# Substitutions in an antibody against histidine phosphotransferase

An aspartate on a helix of the target, histidine phosphotransferase, sits among leucine, tyrosine, asparagine and arginine side chains from the heavy chain of an antibody Fv. The antibody's light chain reaches across neighbouring helices.

Target sequence: MREKDVTIDLSYLQDLASDNKDFMVEMIDVFLLQTPNYLAVLEEGVVSKNFKTIADASHKIKPTLTFMGVASAKETITEMESWARKEENYEGILNDFNSLKEVFKTIYVKLEEKKSEFLAND

Starting antibody: VH: QVQLVQSGAEVKKPGASVKVSCKASGYTFTGYLIHWVRQAPGQGLEWIGYINPKSGRTYYNQKFKNRVTMTRDTSTSTAYMELSRLRSEDTAVYYCARAVFLIRRLVLFFDIWGQGTTLTVSS VL: DIQMTQSPSSLSASVGDRVTITCKASQSLEFRGNNLLNWYQQKPGKAPKLLIYAASSLHSGVPSRFSGSGSGTDFTLTISPVQAEDFATYYCQQTYDPPLTFGAGTKLELK

The two are predicted to dock like this:
């Protein structure tokens, strides 16, 4: 997964929330605040080769990727979770994690941009 | 009273299409998503997708993505689901349902269902 | 996709009994302090009817003899005391991640 290939589609959350802009801003803020903490836990699991920690942390990140509409990152995290629950393919997990770290840098920038669009009084 | 009233039973041949209607009354039609769910004879429930009646935006279960089209007419408060290239396994009761999303809890549920539309697909 | 497994597939009970129906999710349904699991009742020839949302919240107008409990992957619907009108099939549904999925159902038969 490449940084430039990241797309964000908030339409699912917008549909659920009936296009409530204040709620959209709130959910983006929650994602931006909490996701680095989840990734830190995931990283600890990867470094220590702890499959249960990897699986549990990957699972916890998944719904916020669904709400933020980051399909490629969701696919990557789902793959990591699947391998971790089977306790296999640590090298694939490590490669996916390193890719995911770079992708999240782009996700944060794009979500800040989307947040600004919601705040722009339209 | 809040209700969803669906169109009547349909009998179709394989390869045909069917369009089921779901008329809402007693509430603001554009304020809630309409989901579609089907139930094959003697089987459980299978989620098809939803339409946002305000925008017309849809979200489909990938299983049906290439054969289902959901539309709505806000002037008649009616949602529609069309299923094309029908097969015998599409024989089922098709339900529309109003979805409620509790924003502060992030909780979704279907509180009002249509009475169902029976589709029979046979040679 | 999240698979929902209900047990038993059917059971018999008398009026006045306490009945429990279980639902197990293939993945945890907990998100930000809520369990994203609903229960529906369906009588023959009728549409499903919402009983419980968020695992344990009773929907408006549903009798208090219905209750839901559980968290994570393991959930129960309890009916106590069972009434004659409770003969039906019961479905759990997850809303944690699309596609939204239902259990195969538990048929409650009155003895």
């Amino acid at each position: 997964m490449r940084e430039k290939d990241v797309t964000i589609d908030l339409s699912y959350l917008q549909d659920l929330a009936s296009d409530n802009k204040d709620f959209m801003v709130e959910m983006i803020d929650v994602f931006l605040l909490q996701t680095p903490n989840y990734l830190a836990v995931l990283e600890e699991g990867v470094v220590s080769k702890n499959f249960k920690t990897i699986a549990d942390a990957s699972h916890k990140i998944k719904p916020t990727l669904t709400f933020m509409g980051v399909a490629s990152a969701k696919e990557t995290i789902t793959e990591m979770e699947s391998w971790a629950r089977k306790e296999e393919n640590y090298e694939g997990i490590l490669n996916d994690f390193n890719s995911l770290k770079e992708v999240f840098k782009t996700i944060y920038v794009k979500l800040e941009e989307k947040k600004s669009e919601f705040l722009a009084n339209d | 009273q809040v209700q969803l009233v669906q169109s009547g039973a349909e009998v179709k041949k394989p390869g045909a299409s069917v369009k089921v209607s779901c008329k809402a009354s007693g509430y603001t039609f554009t304020g809630y998503l309409i989901h579609w769910v089907r139930q094959a004879p003697g089987q459980g429930l299978e989620w098809i997708g939803y339409i946002n009646p305000k925008s017309g935006r849809t979200y489909y279960n990938q299983k049906f993505k290439n054969r289902v089209t959901m539309t709505r007419d806000t002037s008649t408060s009616t949602a529609y689901m069309e299923l094309s290239r029908l097969r015998s396994e599409d024989t089922a009761v098709y339900y529309c349902a109003r979805a409620v999303f509790l924003i502060r809890r992030l909780v979704l549920f279907f509180d009002i269902w249509g009475q169902g539309t029976t589709l029979t697909v046979s040679s | 996709d999240i698979q929902m497994t209900q047990s038993p597939s059917s059971l018999s009970a008398s009026v006045g009994d306490r009945v429990t129906i279980t639902c197990k999710a293939s993945q945890s349904l907990e998100f930000r302090g809520n369990n994203l699991l609903n229960w529906y009742q369906q009588k023959p020839g009728k549409a499903p009817k919402l009983l419980i949302y968020a695992a344990s919240s009773l929907h408006s107008g549903v009798p208090s003899r219905f209750s839901g409990s559980g968290s994570g992957t393991d959930f129960t619907l309890t009916i106590s005391p069972v009434q004659a009108e409770d003969f039906a099939t019961y479905y759990c549904q997850q809303t944690y991640d699309p596609p939204l999925t239902f259990g195969a159902g538990t048929k409650l038969e009155l003895k």

All structures and binding outcomes here are computed predictions, with no laboratory measurement behind them. Antibody residues are marked heavy or light and numbered sequentially along each chain; all other residues are the target's. Each variant is made from the incumbent, the best design so far, and compared with it.

## Heavy I103L + light S28R

Do these substitutions make the complex more or less stable? It is predicted to be about equally stable, so the starting design stays.

In CDR-H3, leucine at heavy 103 rests against target A17 and F23, as isoleucine does. In CDR-L1, light R28 keeps the backbone hydrogen bond to H59 and adds a salt bridge with D56. It also approaches target R85, whose like charge may cancel the benefit.

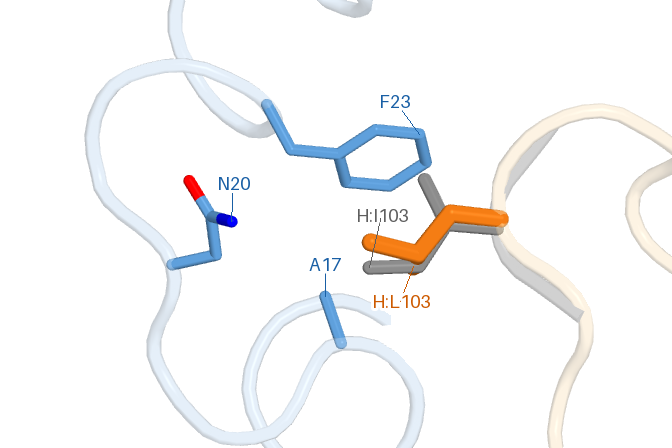
Heavy I103L, with the old side chain in gray, the new in orange, and target A17, N20 and F23 in blue. Each close-up shows one of several predicted models, with close polar atoms joined by dashes; a bond that most other predictions lack is treated as absent in the text.

## Light R32Y + light P98L

Is this variant a better binder than the incumbent? No, it is predicted to be poorer and is dropped.

Light 32, in CDR-L1, trades a hydrogen bond to Q34 for packing against target V30, F31, Q34 and Y38. Light 98, in CDR-L3, still meets Y12, but heavy Y59 loses Y12 and light F31 loses T64. The larger side chains may disturb their neighbours, though neither can be blamed alone.

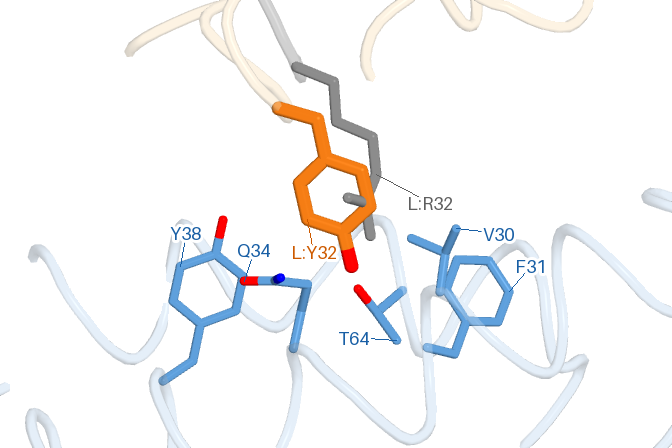
Light R32Y with target V30, F31, Q34, Y38 and T64.

## Heavy I103Q + light N35Q

Does this pair damage binding? It does not: predicted binding improves, and the variant becomes the incumbent.

Heavy Q103 preserves the packing against A17 and F23 while adding hydrogen bonds to N20 and the A17 backbone. Light 35, in CDR-L1, has no steady contact before or after, and light R32 loses its bond to Q34. Glutamine's polar tip plausibly suits this junction of helix and loop, but its effect is not isolated.

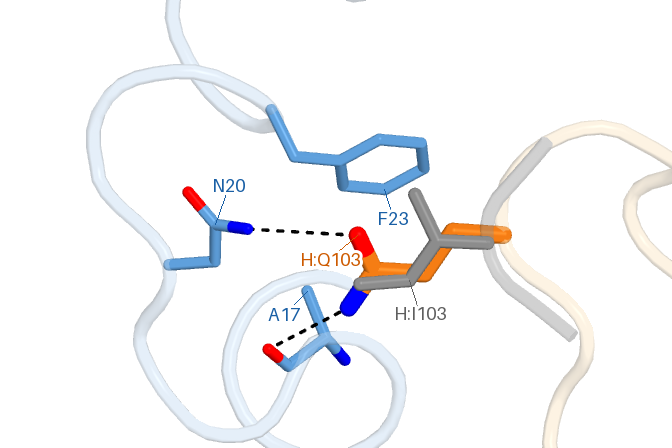
Heavy I103Q with target A17, N20 and F23.

## Heavy L33Q + heavy Y59I

Would the complex gain or lose stability with this pair? It is modelled as less stable, so neither substitution is kept.

Heavy L33, in CDR-H1, lies against D15 and L16, which glutamine only grazes. Heavy 59, in CDR-H2, still meets Y12 as isoleucine, while heavy L108 loses L16. Thinner packing along this helix may explain the decline, and either substitution could contribute.

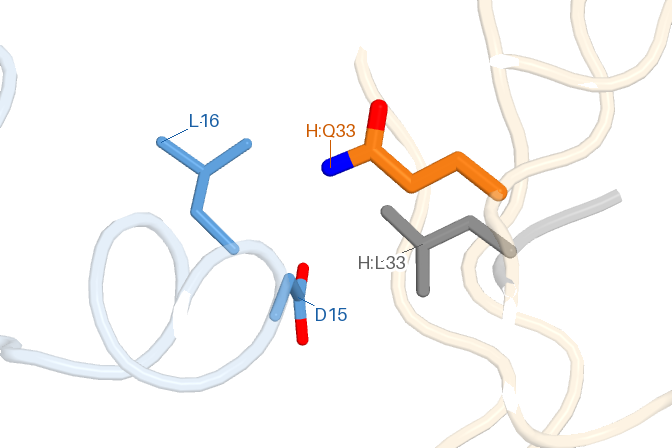
Heavy L33Q with target D15 and L16.

## Heavy Y59W

Does tryptophan at heavy 59 make a better binder? No, the two are predicted to be on par, and tyrosine stays.

Either ring leans on target Y12, and no other contact changes. There appears to be room for a larger aromatic side chain, but nothing more for it to engage.

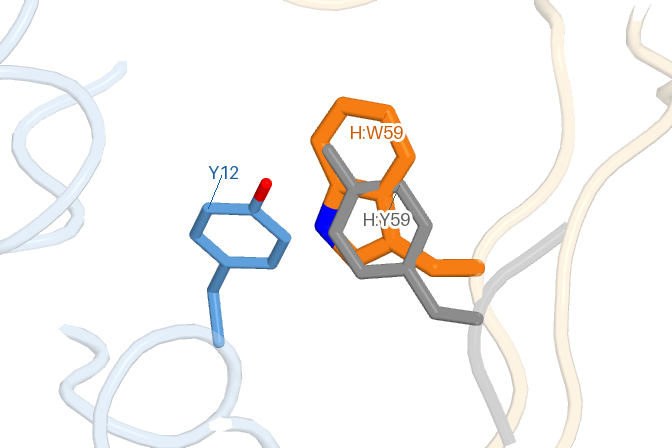
Heavy Y59W with target Y12.

## Light R32Y + light D97W

Do these two aromatic substitutions harm binding? They do: predicted binding suffers, and the incumbent stands.

Light Y32 settles against M27 and V30, which arginine only brushes. In CDR-L3, light W97 contacts Y12, T66 and F67 but gives up aspartate's hydrogen bond to T66 and salt bridge with K74. Light F31 also loses T64. The added packing seems not to repay these losses, although the two substitutions cannot be judged separately.

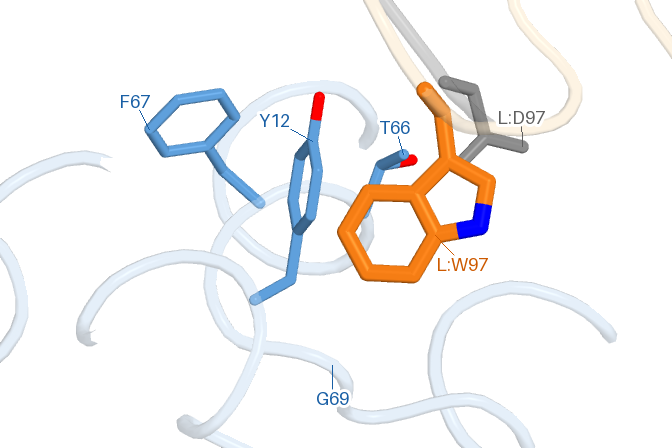
Light D97W with target Y12, T66, F67 and G69, the old binder laid onto the new pose.

## Heavy Y50N

With asparagine at heavy 50, is the complex more or less stable? It is computed to be less stable, so tyrosine remains.

Heavy Y50, in CDR-H2, lies against Y12 and D15 and hydrogen bonds to D15. Asparagine is polar too, but apparently too short to hold either residue. Heavy L106 gains F67, yet heavy L108 loses L16, light P98 loses Y12, and light D97 loses its bond to T66. The tyrosine may therefore help seat both chains.

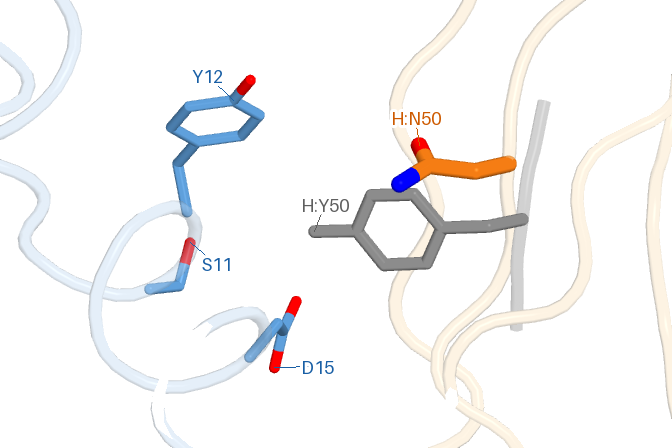
Heavy Y50N with target S11, Y12 and D15.

## Heavy Y50V + heavy N52K

Does this CDR-H2 pair outdo the incumbent? No, it is predicted to bind far more poorly and is discarded.

Heavy V50 keeps none of tyrosine's contacts. Heavy K52 still touches D15, but bonds to its backbone where asparagine engages the side chain. Heavy L33, R57 and L108 also lose contacts. Dismantling the hydrogen bonds around the carboxylate is a likely cause, and a nearby positive charge does not appear to replace them.

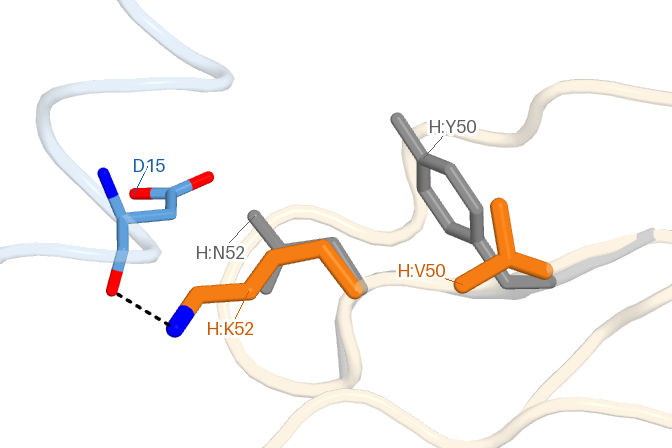
Heavy Y50V + heavy N52K with target D15, the old binder laid onto the new pose.

## Heavy G31D

Does aspartate at heavy 31 weaken binding? No, predicted binding holds steady, and the incumbent is unchanged.

Glycine at this CDR-H1 position hardly reaches target S18. The variant makes a backbone hydrogen bond to that loop residue, but the new carboxylate finds no partner, which may be why little changes.

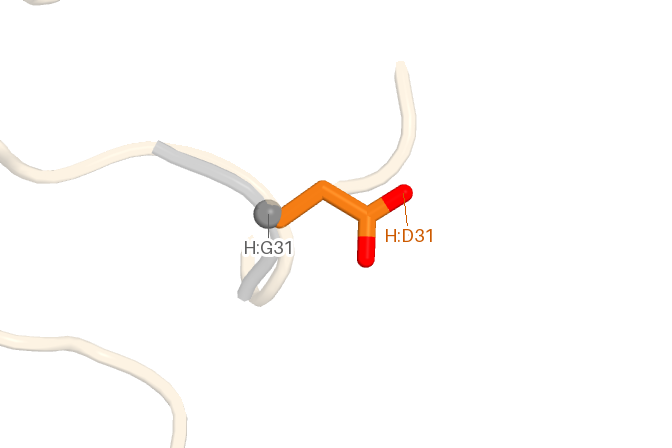
Heavy G31D, with no target residue close enough to be drawn.

## Heavy L33K

Would lysine at heavy 33 stabilize or destabilize the complex? Modelled stability is about the same, so leucine stays.

Lysine keeps contact with D15, lets go of L16, and hydrogen bonds to S18 and the D15 backbone. Nearby, heavy Q103 trades packing against A17 for a bond to the L16 backbone, and heavy L108 loses L16. Polar gains seem to balance the lost packing.

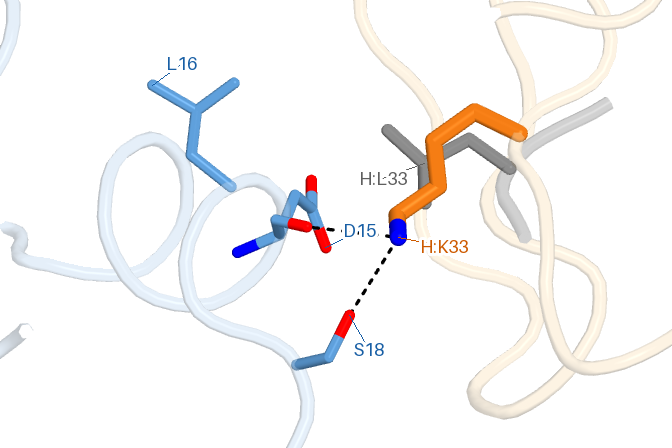
Heavy L33K with target D15, L16 and S18.

## Heavy L33A + light P98A

Is the double alanine variant the better binder? No, it is predicted to be far poorer and is set aside.

Heavy A33 no longer reaches D15 or L16, and light A98 loses proline's contacts with Y12 and T66. Packing by heavy Y50 against D15 and heavy Y59 against Y12 also disappears. Shortening both side chains probably leaves this helix poorly supported, though each one's share is unknown.

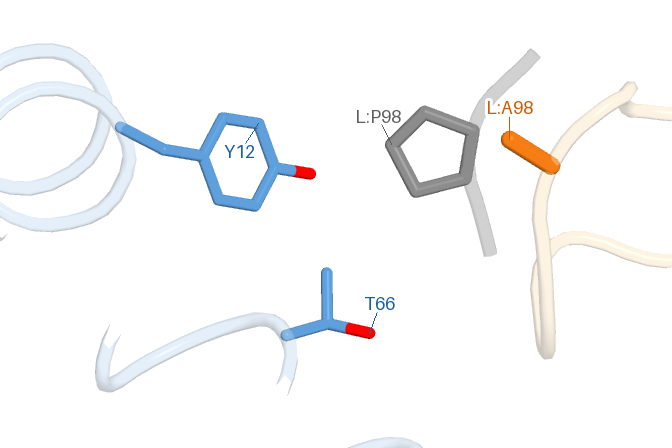
Light P98A with target Y12 and T66.

## Light Y96F

Does removing this CDR-L3 hydroxyl damage binding? It does not: binding is expected to stay level, and the incumbent remains.

Phenylalanine loses tyrosine's hydrogen bonds to the side chain and backbone of H59, but still rests against H59 and P63. The ring seems to be what matters, perhaps because water can satisfy the same polar groups.

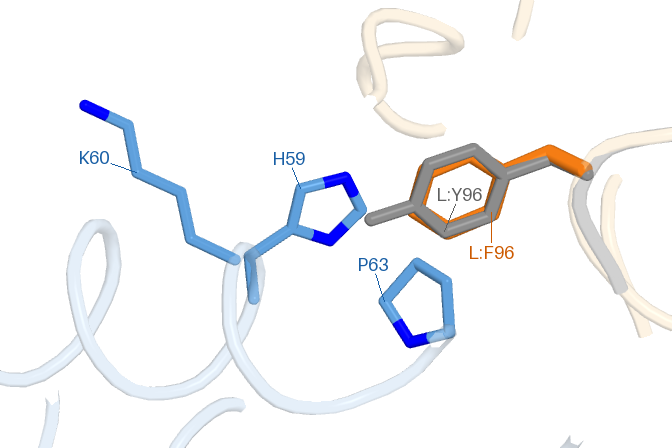
Light Y96F with target H59, K60 and P63.

## Heavy L108I

Is the complex more or less stable with isoleucine at heavy 108? It is predicted to be about as stable, so leucine is retained.

Both isomers reach target L16 from CDR-H3. Heavy L33 loses L16, and heavy Q103 loses its packing against A17 and its bond to N20. The contacts do not explain why these losses carry no evident cost.

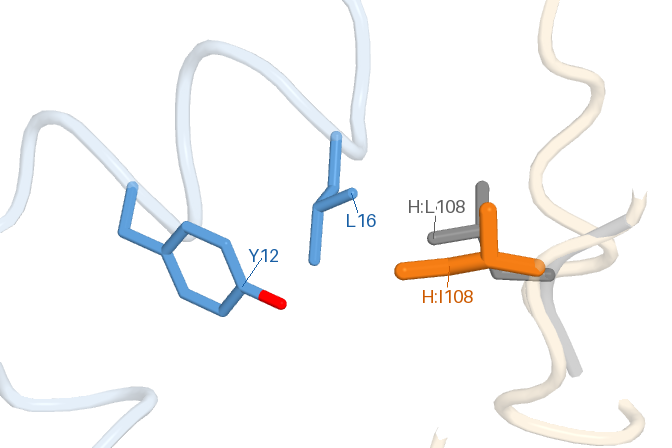
Heavy L108I with target Y12 and L16.

## Light R32L

Does leucine at light 32 give a better binder than the incumbent? Yes, it is predicted to bind better and becomes the new incumbent.

Arginine only skims M27 and V30, whereas leucine sits against V30. A compact, uncharged side chain plausibly suits this hydrophobic patch. Tyrosine also packs here, but is bulkier and appears only alongside other substitutions. Elsewhere, heavy L33 and heavy L108 lose L16, and the salt bridge with D19 passes from heavy R57 to heavy K54.

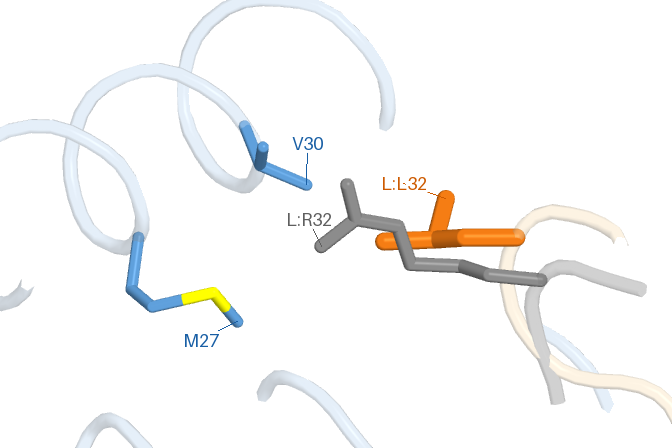
Light R32L with target M27 and V30.

## Heavy S55P + light Q27S

Do these substitutions impair binding? No, computed binding improves, and both are carried forward in a new incumbent.

In CDR-H2, heavy S55 grazes D15, while proline makes no steady contact. In CDR-L1, light 27 touches H59 as either glutamine or serine. These contacts do not explain the gain. Proline might stiffen the loop facing D15, but either substitution could be responsible.

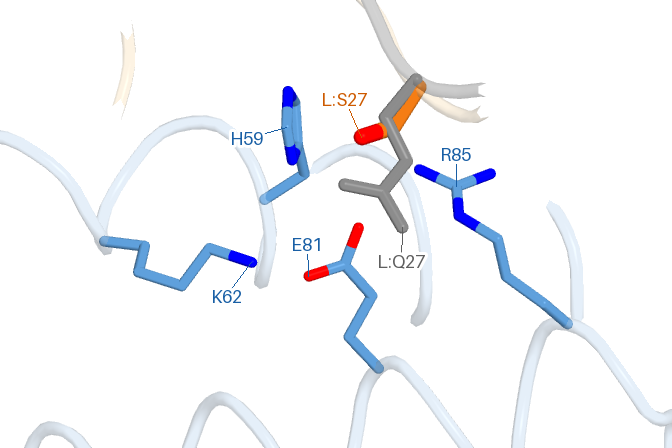
Light Q27S with target H59, K62, E81 and R85.

## Heavy L33Q

On its own, does glutamine at heavy 33 raise or lower stability? The predicted complex is about equally stable, so the incumbent holds.

A hydrogen bond to the D15 backbone replaces leucine's packing against that residue, and heavy Q103 trades A17 packing for a bond to the L16 backbone. This suggests that the earlier loss with heavy L33Q + heavy Y59I involves the isoleucine or the combination, although the incumbent has since changed.

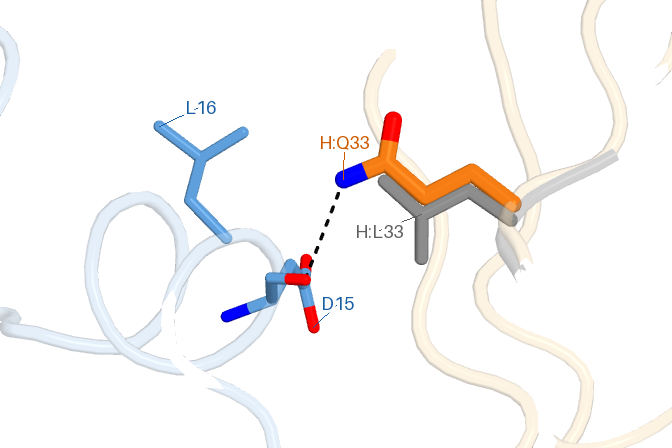
Heavy L33Q with target D15 and L16.

## Light D97S

Is the antibody a better binder with serine at light 97? No, it is predicted to be poorer, and aspartate stays.

Light D97 lies against K62, hydrogen bonds to T66 and forms a salt bridge with K74. Serine, shorter and neutral, scarcely reaches any of them. Made alone, this substitution supports the inference that a carboxylate suits the spot beside these target lysines.

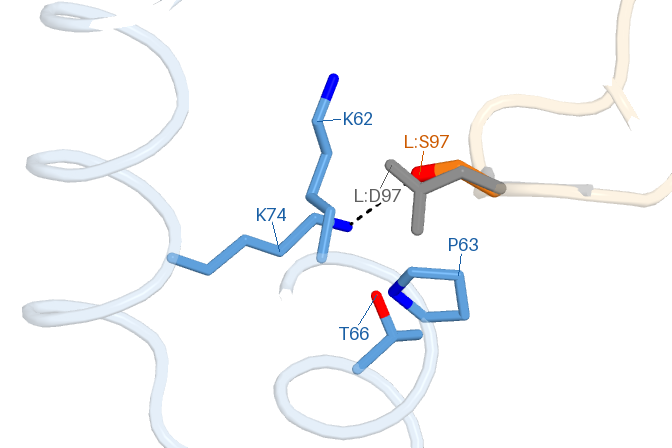
Light D97S with target K62, P63, T66 and K74.

## Heavy S55P + I103Q with light Q27S + R32L + N35Q

The best design overall carries these five substitutions. It is predicted to bind far better than the starting antibody, and its interface is modelled with confidence.

Final antibody: VH: QVQLVQSGAEVKKPGASVKVSCKASGYTFTGYLIHWVRQAPGQGLEWIGYINPKPGRTYYNQKFKNRVTMTRDTSTSTAYMELSRLRSEDTAVYYCARAVFLQRRLVLFFDIWGQGTTLTVSS VL: DIQMTQSPSSLSASVGDRVTITCKASSSLEFLGNQLLNWYQQKPGKAPKLLIYAASSLHSGVPSRFSGSGSGTDFTLTISPVQAEDFATYYCQQTYDPPLTFGAGTKLELK

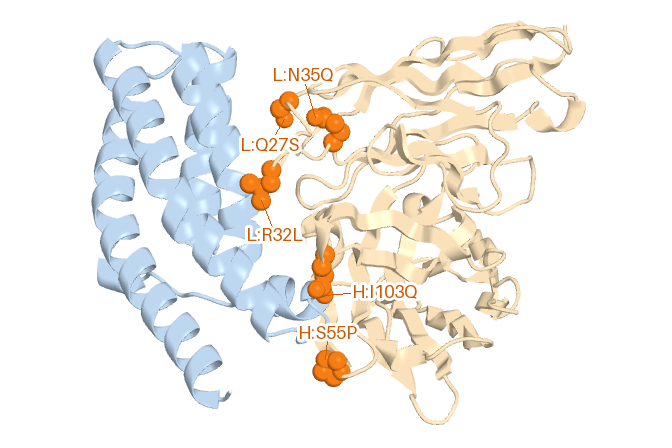
The whole final complex, with the target in pale blue, the antibody in pale orange, and side chains that differ from the start as orange spheres.

## What this target wants from a binder

The predictions favor a close fit around target Y12 and D15. Heavy Y50 supplies both a ring and a hydrogen bond, heavy N52 and heavy R57 engage the carboxylate, and light P98 and an aromatic residue at heavy 59 meet Y12. Heavy 33 accepts leucine, lysine or glutamine, all long enough to reach D15.

Along the hydrophobic surface, the favored design keeps heavy F101 and heavy L106 against F23, and light F31 against M27, P63 and F67. Leucine is preferred to arginine at light 32, beside V30. At the polar margins, the predictions favor aspartate at light 97 for T66 and K74, while light 96 does as well with or without its hydroxyl. Heavy Q103, which combines packing with hydrogen bonds, is favored together with light Q35, as is heavy P55 together with light S27.

The predictions argue against shortening heavy Y50, removing the charge at light 97, or trimming heavy 33 and light 98 to alanine together. Added aromatic bulk brings no predicted gain in these variants, so a new contact is best weighed against the ones it displaces.